The binder covers a patch of the target made of a short helix, the loop that follows it and a neighbouring strand. The target is a DUF2442 domain-containing protein from Chloroflexota, possibly a single domain of it, and the binder is a nanobody.

Target sequence: MNWYPIPYPASAYTFPSEALIHKVRFDDQYIHLDLTDGRILSIPLSWIPTLHNAAPAERQQFTISRDRKALIWDPDVCSINDELFIDDYLCNRAR

Starting nanobody: EVQLVESGGGLVQPGGSLRLSCTTSTSISSLYLMGWYRQAPGKQRELVASIFNSGSTDYADSMKGRFTISRDNARNTVFLEMNNLTTEDTAVYYCNALRKDEYGQGKNYWGQGTQVTVSS

Modelled complex:
């Protein structure tokens, strides 16, 4: 088995910076968060029971936190009572 | 800055039908979604039906097949046709509109509500 050097130095690569929510989109299976550093974080709705079991229109009833790190659903507006923090999904975390 | 005016509520017998209307002060094509919620005394407000700007619709499971949401863009009006009503449908019905900014965050607008009473 031959080993080949990677053709670019580490300085040629872009690495993640501060990740904040820029835009939010849904489809039938995922919530998609466009992040300010250019990444897209896609989270299965099946991972989030409050969203998975909610009507599509109610999923849309979030606000983005002032620091742009979370989506917040207000149970006075819709049936959803939850917050979604992007940092919980950008790394493998034990709860 | 978006005004919603509901009409069409009232008293109806079980099994009856009713049509609610909601007229907006702005073009409904500029609103991301509109919908109907209801709230019975002592209960949490719940979604009844919604219609997205795209024309896609959604219904709460208990209303599926009995209620129909529709719109008339020229009249800036959204309708809720309610059929086969039961006493469980007695509530104040609220019109809702959601306007979204370029980041996907919404601002909600609500009407004052219209009472629907299903009673023999």
């Amino acid at each position: 088995m031959n080993w080949y050097p990677i053709p670019y130095p580490a300085s040629a690569y872009t690495f993640p910076s501060e990740a904040l929510i820029h835009k939010v989109r849904f489809d039938d299976q995922y919530i998609h968060l466009d992040l300010t550093d250019g990444r897209i974080l896609s989270i299965p709705l099946s991972w989030i029971p409050t969203l998975h079991n909610a009507a599509p229109a109610e999923r849309q009833q979030f606000t983005i936190s002032r620091d742009r790190k979370a989506l917040i659903w207000d149970p006075d507006v819709c049936s959803i009572n939850d917050e979604l923090f992007i940092d919980d999904y950008l790394c493998n975390r034990a709860r | 800055e978006v005004q919603l005016v509901e009409s069409g509520g009232g008293l109806v017998q079980p099994g009856g039908s009713l049509r609610l209307s909601c007229t907006t002060s702005t073009s409904i094509s500029s609103l991301y979604l509109m919908g109907w919620y209801r709230q019975a005394p002592g209960k949490q407000r719940e979604l009844v039906a919604s219609i997205f700007n795209s024309g896609s619709t959604d219904y709460a499971d208990s209303m599926k097949g009995r209620f129909t949401i529709s719109r008339d863009n020229a009249r800036n009006t959204v309708f809720l046709e309610m059929n086969n009503l039961t006493t469980e449908d007695t509530a104040v019905y609220y019109c809702n509109a959601l306007r979204k900014d370029e980041y996907g965050q919404g601002k909600n607008y609500w009407g004052q509500g219209t009472q629907v009473t299903v009673s023999s």

Residues are numbered sequentially along each chain, not by an antibody scheme. All structures and binding outcomes here are computed, not measured. Each step mutates the running best, initially the starting nanobody, and is compared with it.

## Step 1: CDR3

What does L98F/Y103W do?

Prediction: The variant scores far below the start. Leu98 originally rests against target Gln60, while Tyr103 lies on target His22 and forms a backbone hydrogen bond with target Val24. With both enlarged, no reliable binding pose emerges, perhaps because of crowding.

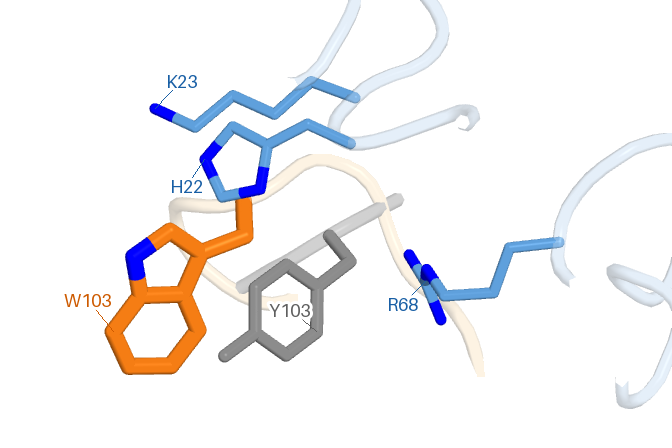
Y103W near target His22, Lys23 and Arg68, with the old side chain gray, the new one orange and target residues blue. Here and below, any dashes link polar atoms that lie close in one sampled model; the text goes by what most predictions agree on, which may be fewer bonds.

## Step 2: CDR1 and CDR3

How does Y32H/K100Y/N108Y fare?

Prediction: Predicted affinity falls sharply. Tyr32 and Lys100 hydrogen-bond to target Gln60, and Asn108 to target Gln61. Replacing all three leaves the nanobody's placement uncertain, and no single mutation can be blamed.

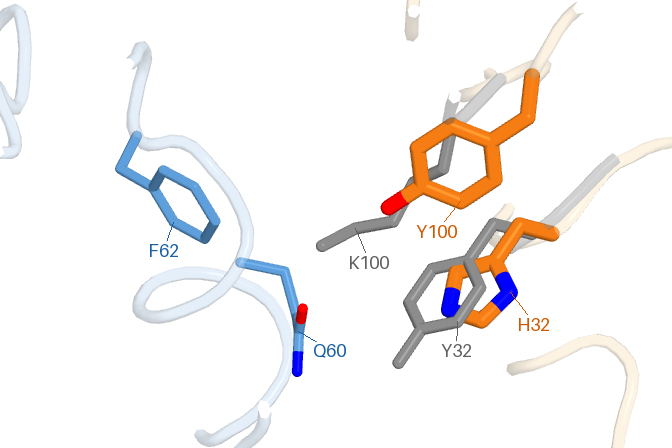
K100Y and Y32H, overlaid on the earlier pose, near target Gln60 and Phe62.

## Step 3: Position 98

What about L98F alone?

Prediction: It ranks much lower. This mutation is enough to leave the model without a dependable pose, suggesting that a rigid aromatic ring does not fit where leucine meets target Gln60.

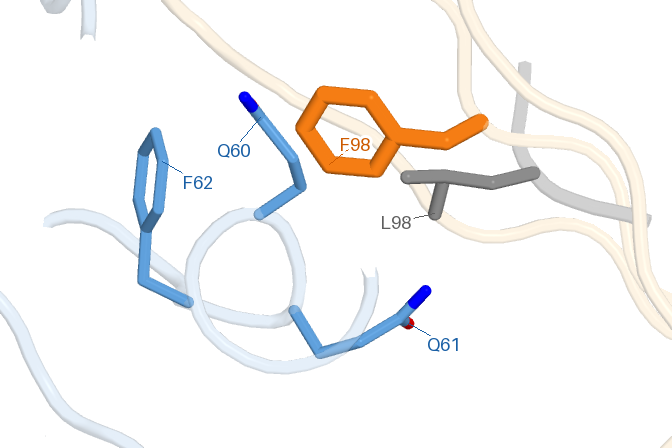
L98F beside target Gln60, Gln61 and Phe62.

## Step 4: Position 33

What happens with L33W in CDR1?

Prediction: The modelled interaction gets much weaker. Leu33 sits against target Ala57 and Gln60 on the helix. Tryptophan gives no convincing complex, probably because its double ring needs more room than the helix leaves.

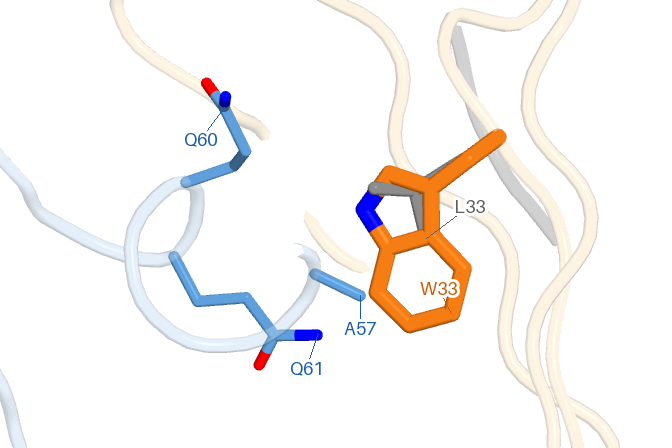
L33W beside target Ala57, Gln60 and Gln61.

## Step 5: CDR2 and CDR3

How does S50D/G106Y/N108D compare?

Prediction: It scores far below the start, with no trustworthy pose. Ser50 only grazes target Ala57, Gly106 has no consistent contact, and Asn108 hydrogen-bonds to target Gln61. Two new negative charges may be costly to bury, or tyrosine may distort the loop.

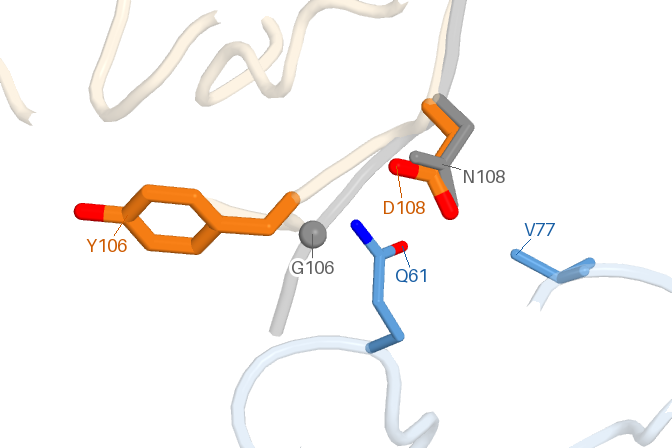
G106Y and N108D, overlaid on the earlier pose, near target Gln61 and Val77.

## Step 6: Positions 96 and 104

What does N96L/G104S change?

Prediction: The pair is predicted to diminish binding greatly, and the pose becomes uncertain. Asn96 only brushes target Gln61, as Gly104 does target Val24 and Phe62, so contacts explain little. CDR3 may depend on these residues for its shape.

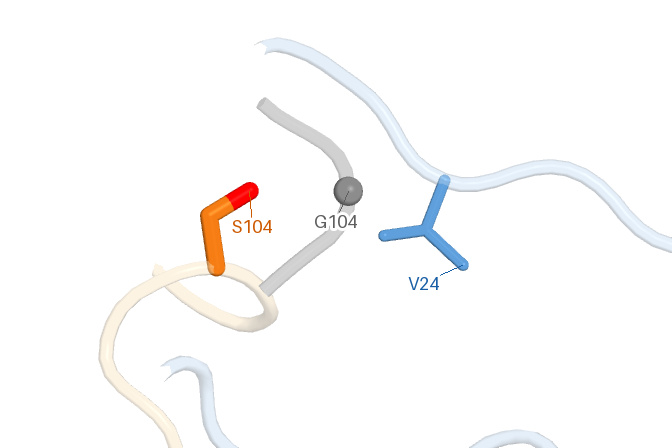
G104S, overlaid on the earlier pose, near target Val24.

## Step 7: Positions 52 and 100

What is the effect of F52Y/K100L?

Prediction: Predicted affinity rises sharply, and this becomes the running best. Tyr52 keeps phenylalanine's contacts with target Pro56 and Ala57 but leaves target Gln60. Leu100 gives up lysine's hydrogen bond to that glutamine while still lying against it.

The nanobody also shifts. Leu98 reaches target Ala57, Gln105 meets target Phe62, and Gly106 forms a backbone-to-backbone hydrogen bond with target Gln60. Meanwhile Leu33, Leu47 and Asp58 lose contact with target Gln60, Glu58 and Pro56, respectively. A better-seated CDR3 may explain the gain, which cannot be assigned to either mutation alone.

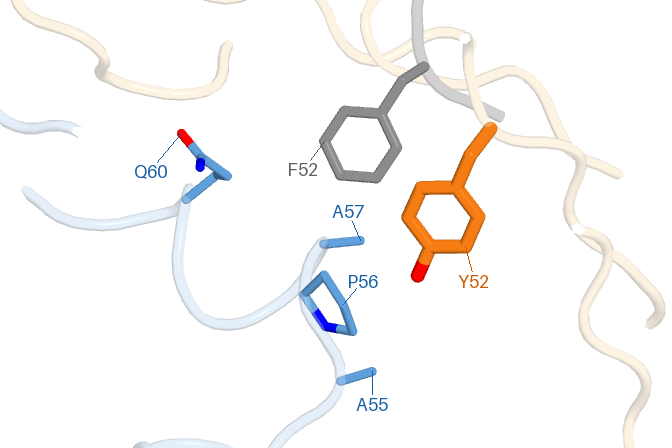
F52Y beside target Ala55, Pro56, Ala57 and Gln60.

## Step 8: Positions 103 and 104

Where does Y103R/G104L rank?

Prediction: Far lower, and without a credible pose. Tyr103 lies on target His22 and Ile64 and pairs its backbone with target Val24, which Gly104 skims. Arginine may be unwelcome near target Lys23 and Arg68, and leucine may crowd the loop.

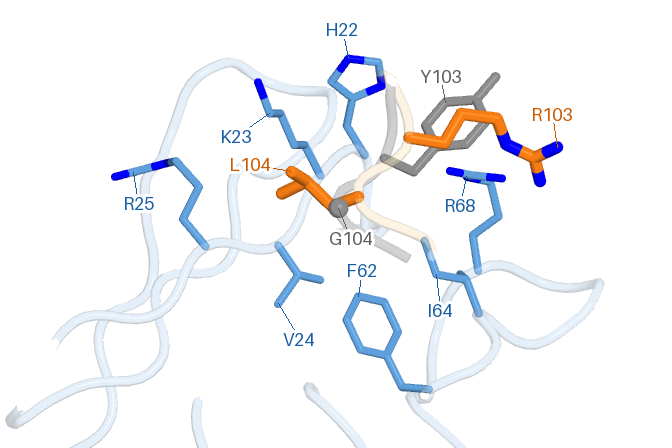
Y103R and G104L, overlaid on the earlier pose, near target His22 to Arg25, Phe62, Ile64 and Arg68.

## Step 9: Position 105

What follows from Q105T?

Prediction: The modelled interaction weakens greatly. Gln105 rests on target Phe62 and hydrogen-bonds to the backbone of target Ile64. Threonine makes only glancing contact with either, so it seems to lack the necessary reach despite also being polar.

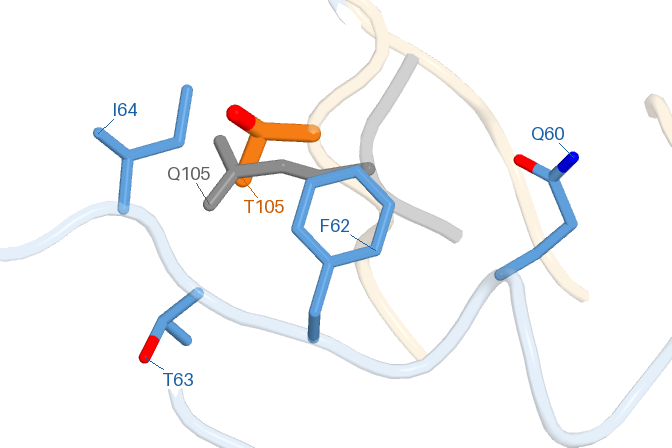
Q105T beside target Gln60, Phe62, Thr63 and Ile64.

## Step 10: All three CDRs

How does Y32N/Y52F/Y103I fare?

Prediction: It scores far below the running best. Tyr32 covers target Pro56 and Gln60, Tyr52 covers target Pro56 and Ala57, and Tyr103 covers target His22 and Ile64. No firm pose survives, possibly because two rings and the hydroxyl of the third are lost together.

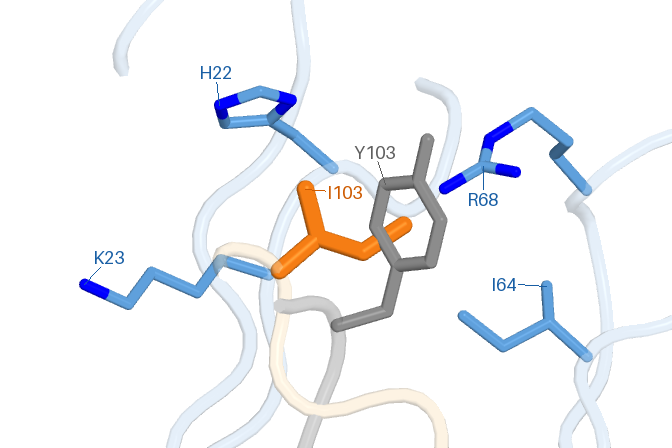
Y103I near target His22, Lys23, Ile64 and Arg68.

## Step 11: Position 32

What does Y32H do by itself?

Prediction: Predicted affinity falls steeply. Tyrosine lies against target Pro56 and Gln60, whereas histidine hardly reaches the glutamine. A smaller, more polar ring apparently cannot cover this part of the helix.

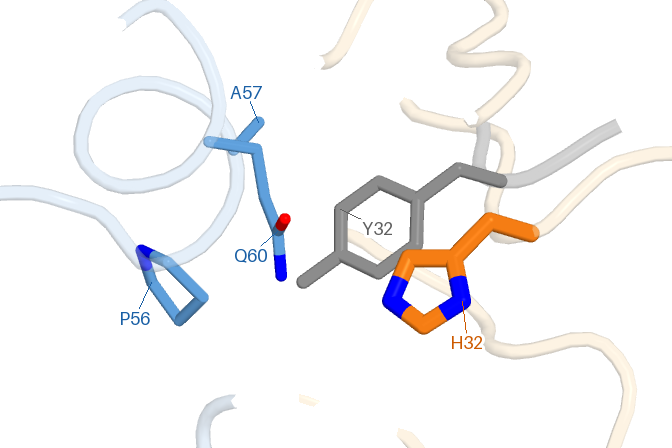
Y32H beside target Pro56, Ala57 and Gln60.

## Step 12: Position 33

What is the effect of L33A?

Prediction: It is predicted to boost binding and becomes the running best. Leu33 touches target Ala57, while Ala33 has no lasting contact, so no new interaction at this position explains the gain. Together with the tryptophan result, this suggests that a small residue lets the helix settle more comfortably.

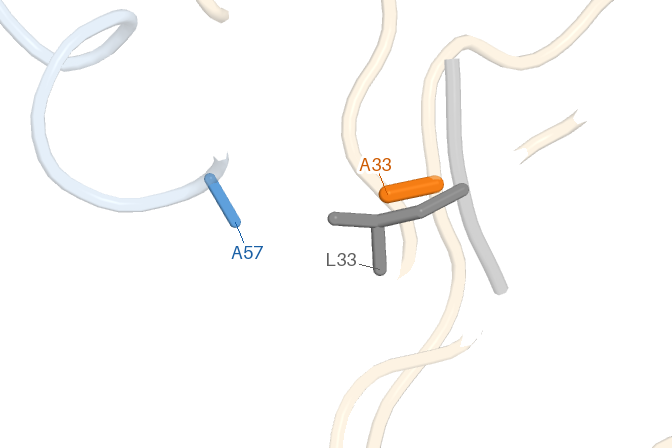
L33A beside target Ala57.

## Step 13: Positions 103 and 104

How does Y103R/G104F compare?

Prediction: It ranks much lower, with no well-defined pose. Arginine again replaces the ring on target His22, and phenylalanine adds bulk where glycine skims target Val24, Gln60 and Phe62. Every Gly104 replacement so far has fared badly, though always alongside another mutation.

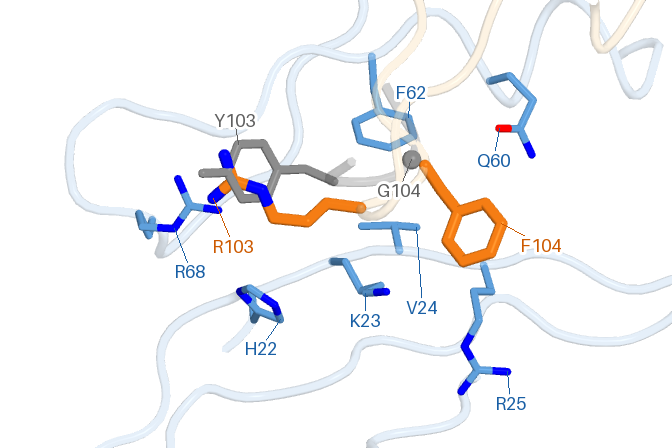
Y103R and G104F, overlaid on the earlier pose, near target His22 to Arg25, Gln60, Phe62 and Arg68.

## Step 14: CDR1 and CDR2

What happens with Y32N/S50A/Y52T?

Prediction: The modelled interaction gets far weaker. Asn32 loses tyrosine's contact with target Gln60. Thr52 neither covers target Pro56 and Ala57 nor keeps the hydrogen bond Tyr52 makes to that alanine's backbone. Ala50, like serine, just grazes target Ala57. New contacts from Tyr37, Asp58 and Leu98 apparently cannot make up for the two missing rings.

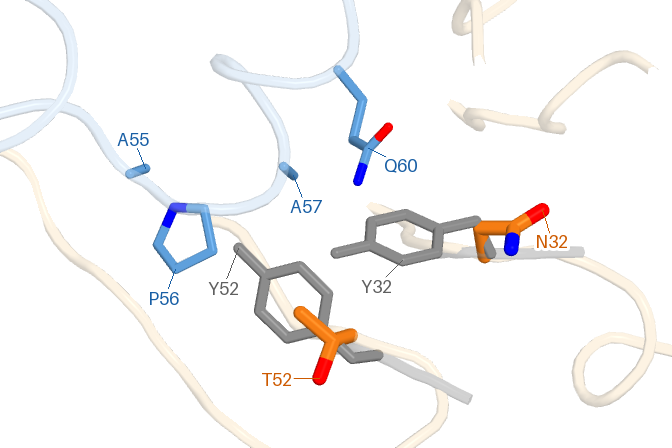
Y52T and Y32N near target Ala55, Pro56, Ala57 and Gln60.

## Step 15: CDR2 and CDR3

What does S50I/D58L/G106Y do?

Prediction: Predicted affinity falls heavily, and the placement is unresolved. Ser50 and Asp58 only skirt the target helix, but Gly106 hydrogen-bonds to the backbone of target Gln60. Tyrosine could disrupt that close approach, although the two new hydrophobic residues may also contribute.

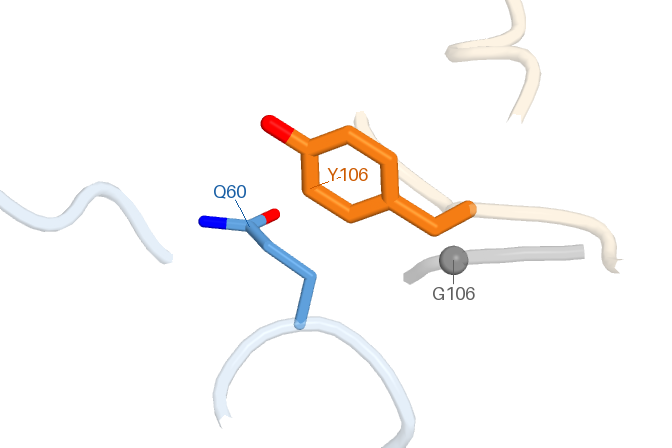
G106Y, overlaid on the earlier pose, near target Gln60.

## Step 16: Positions 52, 100 and 103

Where does Y52F/L100Y/Y103G rank?

Prediction: Far below the running best. The nanobody moves, with Phe52 trading target Ala57 for target Asp28 and Tyr100 reaching target Arg25 and Phe26 while hydrogen-bonding to target Gln60. Gly103 loses the contact with target His22 and the backbone bond to target Val24, and Gln105 lets go of target Phe62 and Ile64. The new contacts seem a poor exchange for these CDR3 anchors.

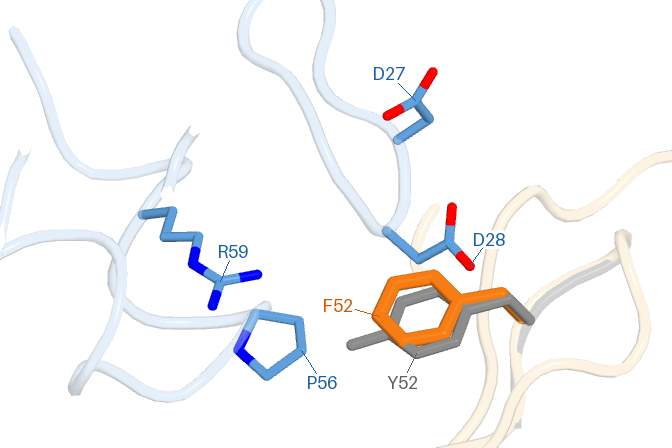
Y52F, with the old binder overlaid on the new pose, near target Asp27, Asp28, Pro56 and Arg59.

## Step 17: Position 98

What does L98I change?

Prediction: The variant scores about level with the running best, which is retained. Isoleucine contacts target Ala57 and Gln61 just as leucine does. This position appears to accept either aliphatic shape, in contrast to the larger phenylalanine.

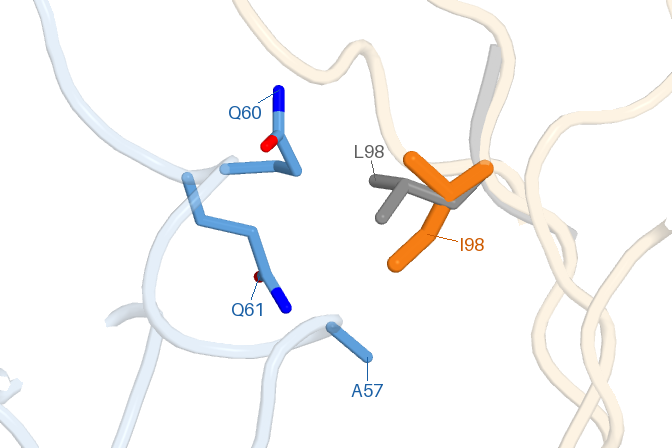
L98I beside target Ala57, Gln60 and Gln61.

## Step 18: Positions 58, 98 and 103

How does D58S/L98I/Y103F fare?

Prediction: The modelled interaction gets stronger, making this the running best. Ser58 drops aspartate's faint contact with target Ala55 and Pro56, and Ile98 now meets target Pro56, Ala57 and Gln60. Phe103 preserves the contact with target His22 and the backbone bond to target Val24, so tyrosine's hydroxyl looks dispensable.

Elsewhere, Tyr32 gains a hydrogen bond to target Arg59. Framework Tyr37 settles on target Ala55 and bonds to the backbone of target Ala57, while Tyr52 leaves that alanine and Gln105 stops packing against target Ile64. Since L98I alone is neutral, the gain probably involves the other mutations or the combination.

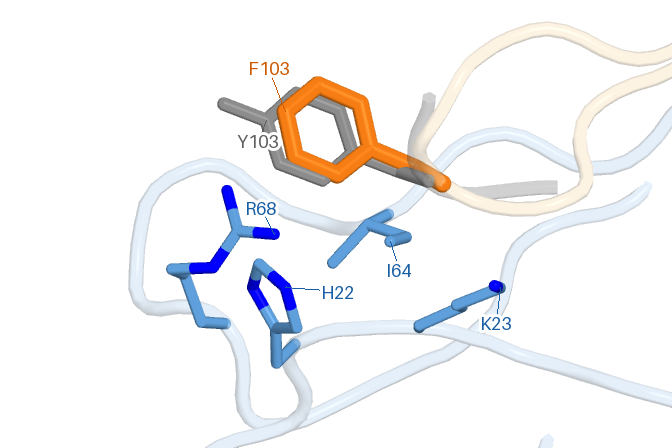
Y103F beside target His22, Lys23, Ile64 and Arg68.

## The resulting design

The best design overall carries L33A/F52Y/D58S/L98I/K100L/Y103F. It scores far above the start, and its interface is predicted with confidence.

Final nanobody: EVQLVESGGGLVQPGGSLRLSCTTSTSISSLYAMGWYRQAPGKQRELVASIYNSGSTSYADSMKGRFTISRDNARNTVFLEMNNLTTEDTAVYYCNAIRLDEFGQGKNYWGQGTQVTVSS

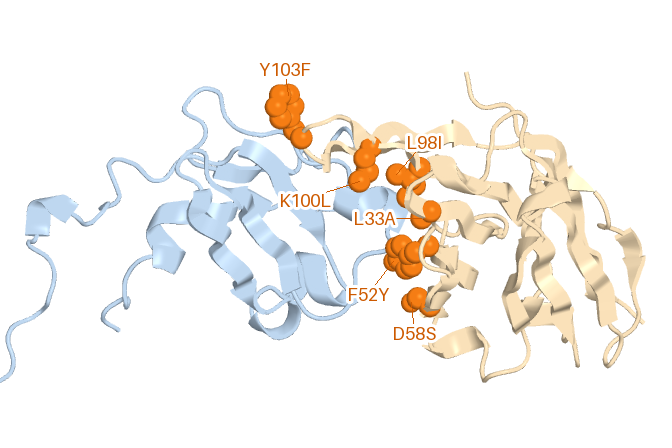
The final complex, with the target pale blue, the binder pale orange and side chains that differ from the start as orange spheres.

## What does this target want from a binder?

The predictions favor surrounding the target's Ala55 to Gln60 stretch with tyrosines at binder positions 32 and 52 and medium aliphatic side chains at 98 and 100, while keeping 33 small. Framework Tyr37, Leu47 and Trp110 add hydrophobic cover, and Asn108 hydrogen-bonds to the backbone of target Ala57.

In CDR3, they favor phenylalanine or tyrosine at 103 against target His22, with its backbone paired to target Val24, and a glutamine at 105 that reaches target Phe62. Gly104 and Gly106, whose backbones bond to target Gln60, seem best left alone, although neither is tested singly.

The clearest things to avoid are tryptophan at 33, phenylalanine at 98, histidine at 32 and threonine at 105, each of which alone sharply lowers predicted affinity.